Scientist: The site on GrpE from Erysipelotrichaceae is a mostly helical surface where greasy side chains sit among charged and polar ones. How does a binder bury the first kind without stranding the second away from water?

The target sequence is MSEELKKDEAALQEEEVLENEALGQEEMLETEAKVEDQEHEELEESDKKEKKGFFKKKKTKEEALEEEVIGLREELAKTQNMYYKAYADTENLKKRLQNDADTLRKYRIQSFAQEILPVMDNLERAITFEAKDEEGKNYVNGINMVYQQIKIALENEGVTAIECLNKPFDPNIHQALVTEKVEDVEPGIVLEEIQKGYMLKDRVIRASLVKVSE

The starting minibinder is LRSRFRLSSGDLSKIFREFIKELLKVLVRYFPKEDLKEFFKIFLKNSDSGDSPGEIFYELFLEFLN

Structure prediction before any mutation:
Amino acid sequence: MSEELKKDEAALQEEEVLENEALGQEEMLETEAKVEDQEHEELEESDKKEKKGFFKKKKTKEEALEEEVIGLREELAKTQNMYYKAYADTENLKKRLQNDADTLRKYRIQSFAQEILPVMDNLERAITFEAKDEEGKNYVNGINMVYQQIKIALENEGVTAIECLNKPFDPNIHQALVTEKVEDVEPGIVLEEIQKGYMLKDRVIRASLVKVSE
Amino acid sequence: LRSRFRLSSGDLSKIFREFIKELLKVLVRYFPKEDLKEFFKIFLKNSDSGDSPGEIFYELFLEFLN
């Protein structure tokens, strides 16, 4: 017998309930025990055929009780089947919801990451500015500090830059904008990173825009 | 592509301000203002002058919230 959770446990469907298929083997005995309390009074009634005089259409007390027991057993079995089906459906739904939640959690930052990338591009360009004086250098340094902090925050969330220079072109993570023939370089090698690509964990959120050798 | 032209501190301050505005446009869409306010106070703590990048950053943040 599963633990009677006072009340809202039934709403949760603990997985411990799952294996007690306990059910099956002993169910007949338990059902029988429950019925025995009702049958106990039928036995004493003397000879069975003496009581059947009325109409023959009208059932004896014993026959009516037996029909009731059979009906209750059928209803119990039906209810048990409905319970097991509902339990299985609940477990399947829970598993699916858990998987969906894990996926959502894994990629929850994707929209933010995609929108921040243009800002990262502008930061990377601004870092290359040359300042006329020390105050201007302080602003360039400040821009670089902001860039580095955002970069680290993105990396902590699993957003990383795609490394592409001098690697074989990979259409899954790179997008070729232009090709160039270069002496002594195999075709299909990334020569230049035009725009930095990014991944979120194992998902490409923006391909690197590159120049490839031909 | 690297810039060949040297920029004044005034020009760089303007660039810094525009950059921060673009950053804030994204951040406010994803983070509550209260969390952003607390986050950016850290930059202000390290500011020693009124024109420091940290103070400009915080000033723009407060402007943006309005």

Colleague: That depends on which side chains meet. All the structures and binding changes here come from computation, with no measurement to confirm them. The binder has 66 residues, so any residue numbered above 100 is the target's.

Scientist: In the first round, does L12N disrupt the binder's association with the target?

Colleague: Yes, predicted association is weaker, so the starting design remains our baseline. Position 12 is in binder helix 1, where the mutation replaces a hydrophobic leucine with a polar amide that is less suited to a helix. Either property could matter, but neither design docks reliably enough for contacts to explain the result.

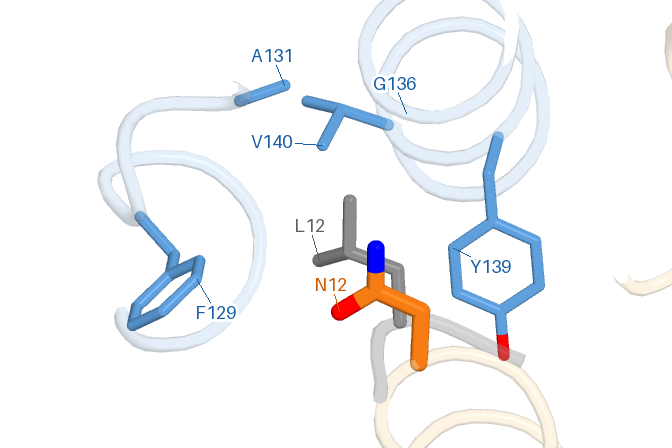
L12N near target F129, A131, G136, Y139 and V140, with the old side chain gray, the new one orange and target residues blue. Dashes in these pictures mark polar contacts in a single prediction; the discussion ignores those that don't recur across predictions.

Scientist: Frankly, is S3Q with Y30A bad news for binding?

Colleague: Yes, modelled binding suffers. S3Q lengthens a polar side chain in the binder's opening loop, and Y30A removes an aromatic ring from helix 1. The binder's placement is uncertain before and after, and I can't assign the loss to either mutation.

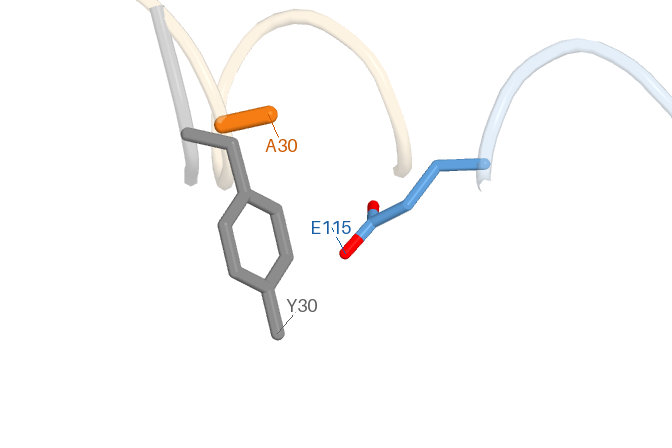
Y30A near target E115, with the old binder laid onto the new pose.

Scientist: Can I order L7I with R29F without worrying about losing binding?

Colleague: No, binding is expected to drop. L7I moves a side-chain branch closer to the loop backbone, while R29F trades a positive charge on helix 1 for a greasy ring. There is still no dependable bound arrangement to tell us why the pair does worse.

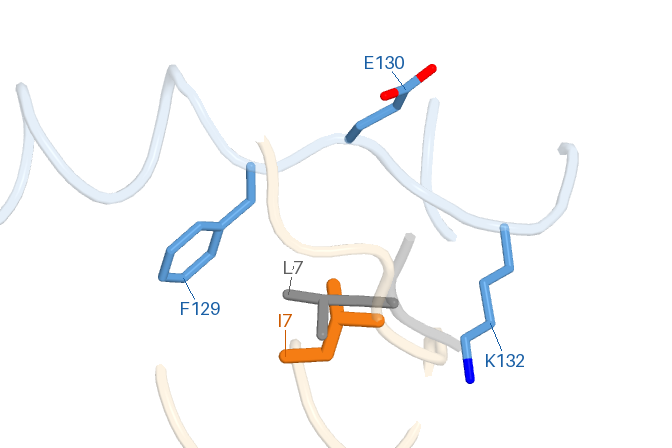
L7I beside target F129, E130 and K132.

Scientist: If we swap in S47A, does the binder hold onto the target any differently?

Colleague: Yes, it is predicted to hold on better, and this becomes the baseline. The binder now takes up a well-defined position, yet A47, in helix 2, makes no consistent contact with the target. Alanine favors helices more than serine does, so it may help indirectly by steadying the binder's fold.

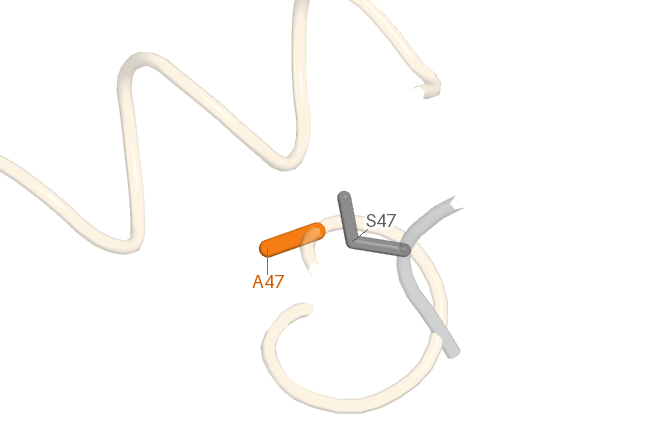
S47A, with no target residue close enough to be drawn.

Scientist: On that baseline, does S9Y with F43W disrupt association?

Colleague: Yes, severely, according to the prediction. In the baseline, S9 on helix 1 rests against target E135, and F43 on helix 2 lies against M145 and V146. With both mutations, the binder no longer has a reliable placement. Both side chains grow, so crowding is plausible, though either could be responsible.

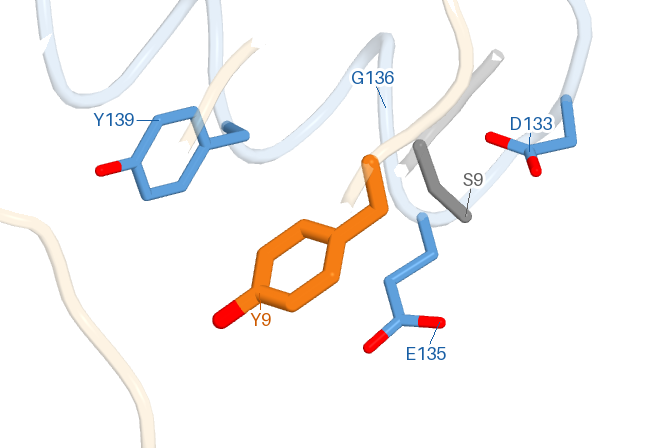
S9Y among target D133, E135, G136 and Y139.

Scientist: Is L7I by itself bad news for binding, now that A47 is in place?

Colleague: Yes, computed binding suffers badly. L7 leans on target F129, and its backbone hydrogen-bonds to the backbone of E130 and K132, pairing loop with loop. With isoleucine, the docking becomes uncertain. The two side chains are equal in size and both hydrophobic, so I suspect shape: branching next to the backbone may interfere with that pairing.

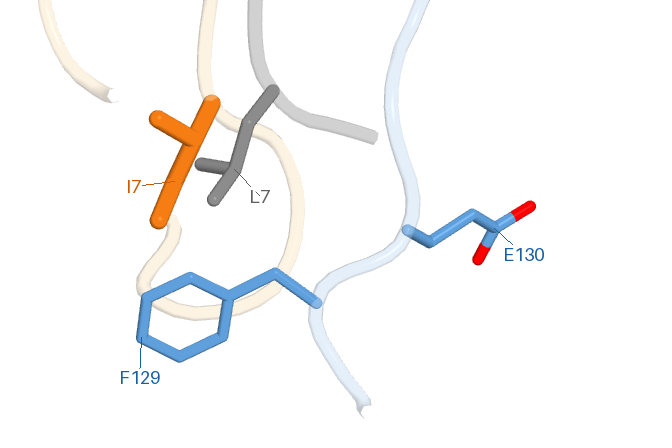
L7I next to target F129 and E130.

Scientist: Can I order L7H with P53H and expect to keep binding?

Colleague: No, predicted binding drops steeply. L7 normally grips the target loop at F129, while P53, in helix 3, sits against N138 and Y139. The double mutant has no trustworthy bound position. Histidine is more polar than leucine and lacks proline's backbone constraint, so either patch might be upset.

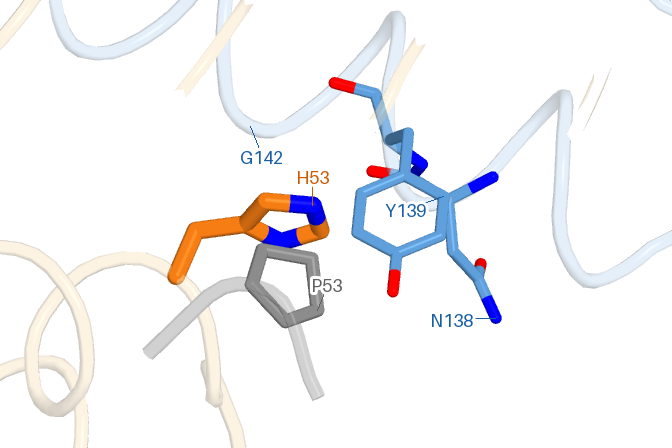
P53H near target N138, Y139 and G142.

Scientist: If we swap in S13R, does the hold change?

Colleague: Yes, the modelled hold improves, and R13 joins A47 in the baseline. Both serine and arginine at this helix 1 position touch target Y139. Arginine's long chain and flat, charged tip may suit the aromatic face better, and it also favors helices. That is inference, since it gains no new partner, and binder F19 even loses contact with I143.

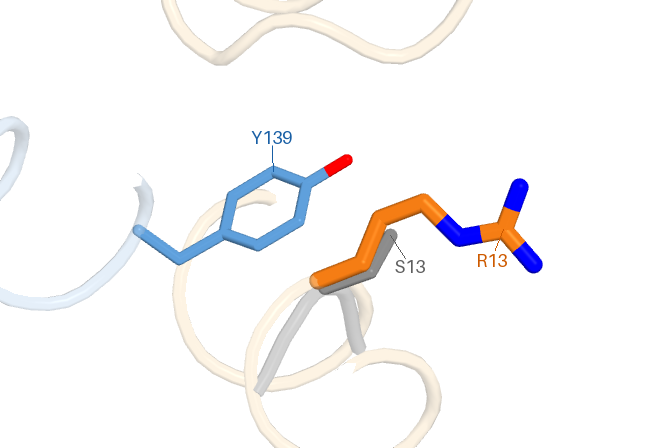
S13R beside target Y139.

Scientist: Does F19S with L23F disrupt association?

Colleague: Yes, predicted association is greatly weakened. On helix 1, F19 spans target N122, L123 and A126, whereas serine reaches only L123. L23 meets V119 and I150, and phenylalanine keeps both and adds I116. Elsewhere, R13 gains a salt bridge to E135 and F16 picks up L123 and V146, but L7's backbone hydrogen bonds disappear and L12 leaves A131. Moving bulk along the helix may shift it away from the target loop, though the two mutations can't be judged separately.

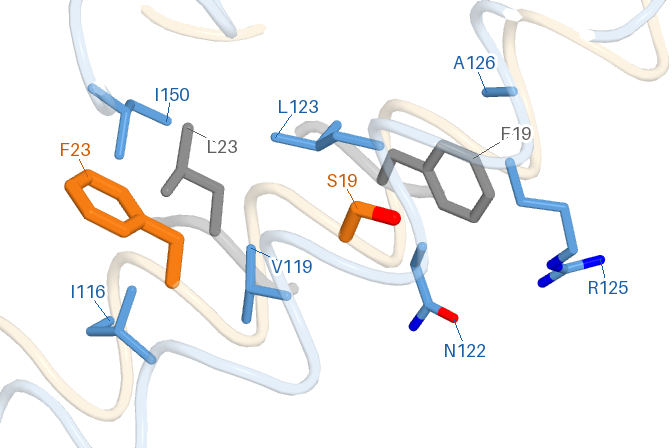
F19S and L23F facing target I116, V119, N122, L123, A126 and I150.

Scientist: Tell me straight, is S9H with Y30W bad news?

Colleague: Yes, computed binding suffers. H9 still touches target E135 but lacks serine's hydrogen bond to it. At the other end of helix 1, W30 keeps tyrosine's contacts with S111 and F112 and a hydrogen bond to E115, but no longer nestles against that glutamate. F19 regains I143. The larger rings may fit less neatly beside the glutamates, though I can't say which matters more.

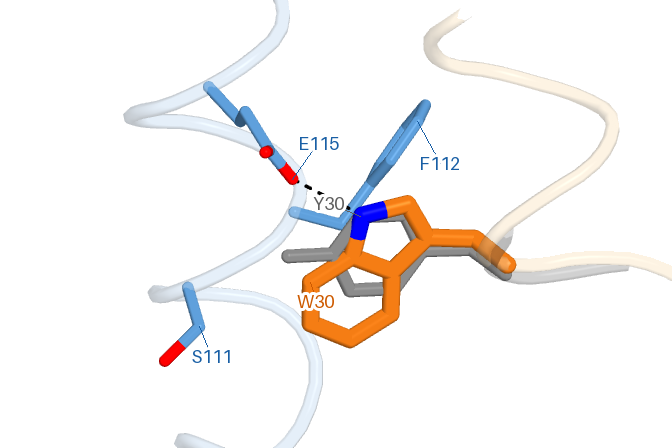
Y30W against target S111, F112 and E115.

Scientist: Can I order F31Y without worrying about binding?

Colleague: No, binding is expected to fall sharply. Either ring, in the loop after helix 1, contacts target F112. The difference appears on helix 2, where F39 loses its backbone hydrogen bond with Q149 and its packing against I150 and A153. Perhaps accommodating the added hydroxyl displaces that helix.

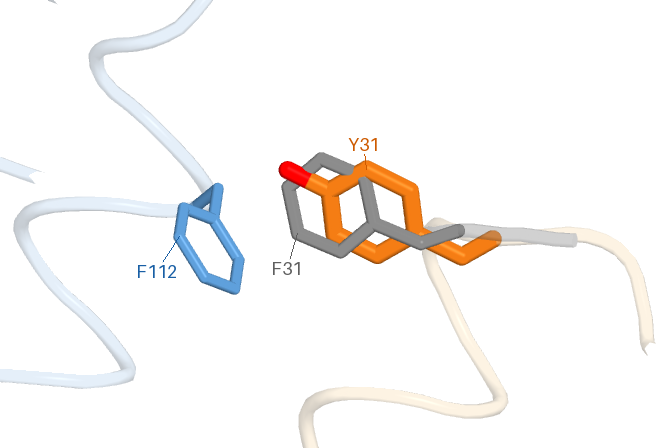
F31Y beside target F112.

Scientist: If we swap in Y30H alone, does the binder hold on any differently?

Colleague: Yes, it loses much of its predicted hold. Like tyrosine, histidine touches target S111, F112 and E115 and hydrogen-bonds to E115, so local contacts don't explain it. Farther away, F39 lets go of Q149 and I150, although F43 picks up Q149 and F19 regains I143. Tyrosine may help keep the neighboring helix seated.

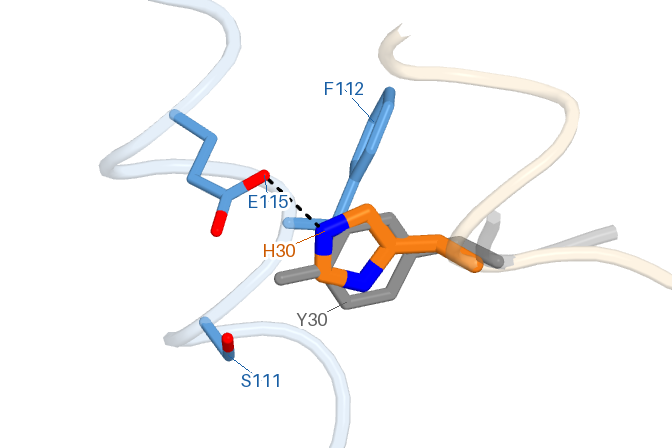
Y30H with target S111, F112 and E115.

Scientist: Does N46R with S52P disrupt association?

Colleague: No, association is strongly promoted in the prediction, and both mutations enter the baseline. N46 on helix 2 has no lasting target contact, but arginine hydrogen-bonds to N138 and N141. At the start of helix 3, S52 only grazes Y139, and proline grazes N138 and Y139. Around them, I42 gains M145, F43 gains G142, and D51 forms a hydrogen bond to N138. Arginine's reach and proline's rigidity could both contribute, but neither is tested alone.

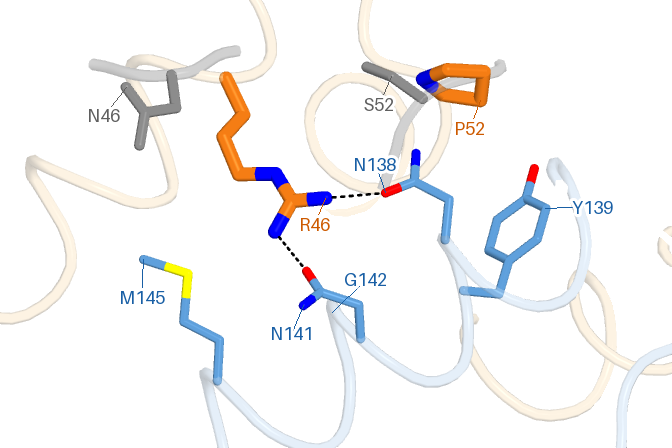
N46R and S52P near target N138, Y139, N141, G142 and M145.

Scientist: Is F16L bad news for binding?

Colleague: Yes, modelled binding suffers heavily. F16 on helix 1 covers target Y139, G142 and I143, and with leucine the binder can't be placed with confidence. Glycine leaves a hollow on a helix surface, which a broad ring probably fills better than leucine can.

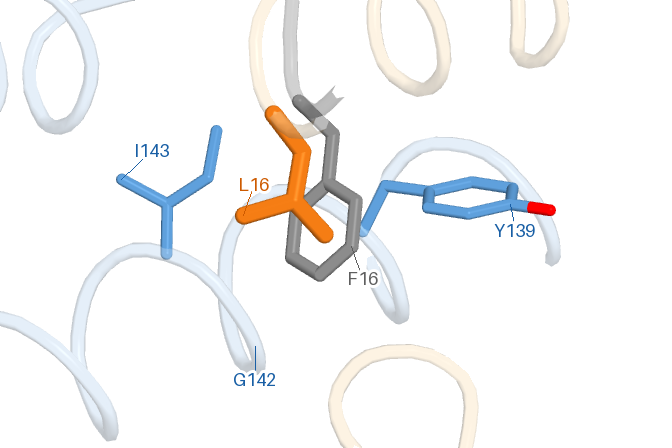
F16L facing target Y139, G142 and I143.

Scientist: Can I order S8D with F43R without risking binding?

Colleague: No, a large drop is predicted. Loop residue 8 only brushes target K132, whether serine or aspartate. F43 covers G142, M145 and V146, whereas arginine just skims Q149. Y30 also loses a hydrogen bond to S111, and F39 loses its Q149 hydrogen bond and I150 contact, though F19 regains I143. Putting a charge on a greasy patch is the likelier cause, but S8D can't be excluded.

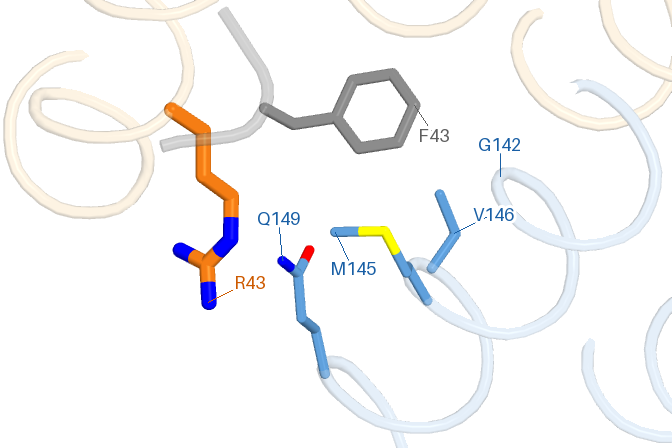
F43R near target G142, M145, V146 and Q149.

Scientist: Which design comes out best overall?

Colleague: The one carrying S13R, N46R, S47A and S52P. Its predicted binding is far better than the starting design's, and its interface is modelled with confidence.

Its sequence is LRSRFRLSSGDLRKIFREFIKELLKVLVRYFPKEDLKEFFKIFLKRADSGDPPGEIFYELFLEFLN

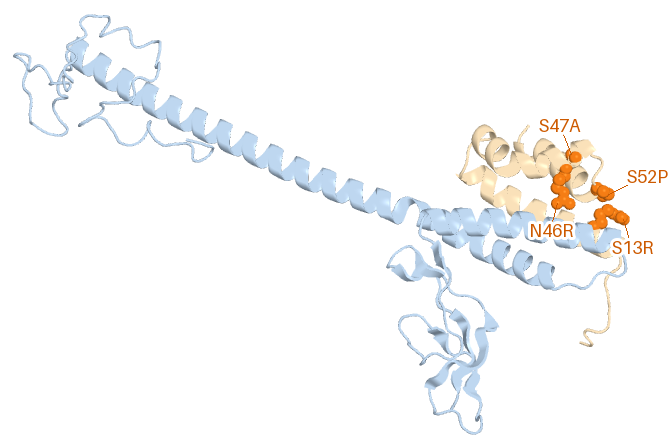
The whole final complex, with the target pale blue, the binder pale orange and side chains that differ from the start as orange spheres.

Scientist: So what does this target want from a binder?

Colleague: The predictions favor a closely fitted hydrophobic face. Binder L7, L12 and I15 gather around target F129, with L7's backbone paired to the target loop. F16 and F43 put rings against G142, while F19, L23 and F39 extend the packing across L123, V119 and I150. Y30 and F31 cover F112.

Around that face, they favor polar groups that reach a partner: R13 against Y139, R29 in a salt bridge with E115, Y30 bonding to S111 and E115, and R46 bonding to N138 and N141. Keep R46 together with P52, and keep alanine at 47, which may support the fold.

They argue against assuming that similar side chains are interchangeable, since L7I, F16L, Y30H and F31Y each cost a great deal of predicted binding. More tentatively, because the evidence comes from paired mutations, avoid rings at 9, a small polar residue at 19, and extra bulk or charge at 43.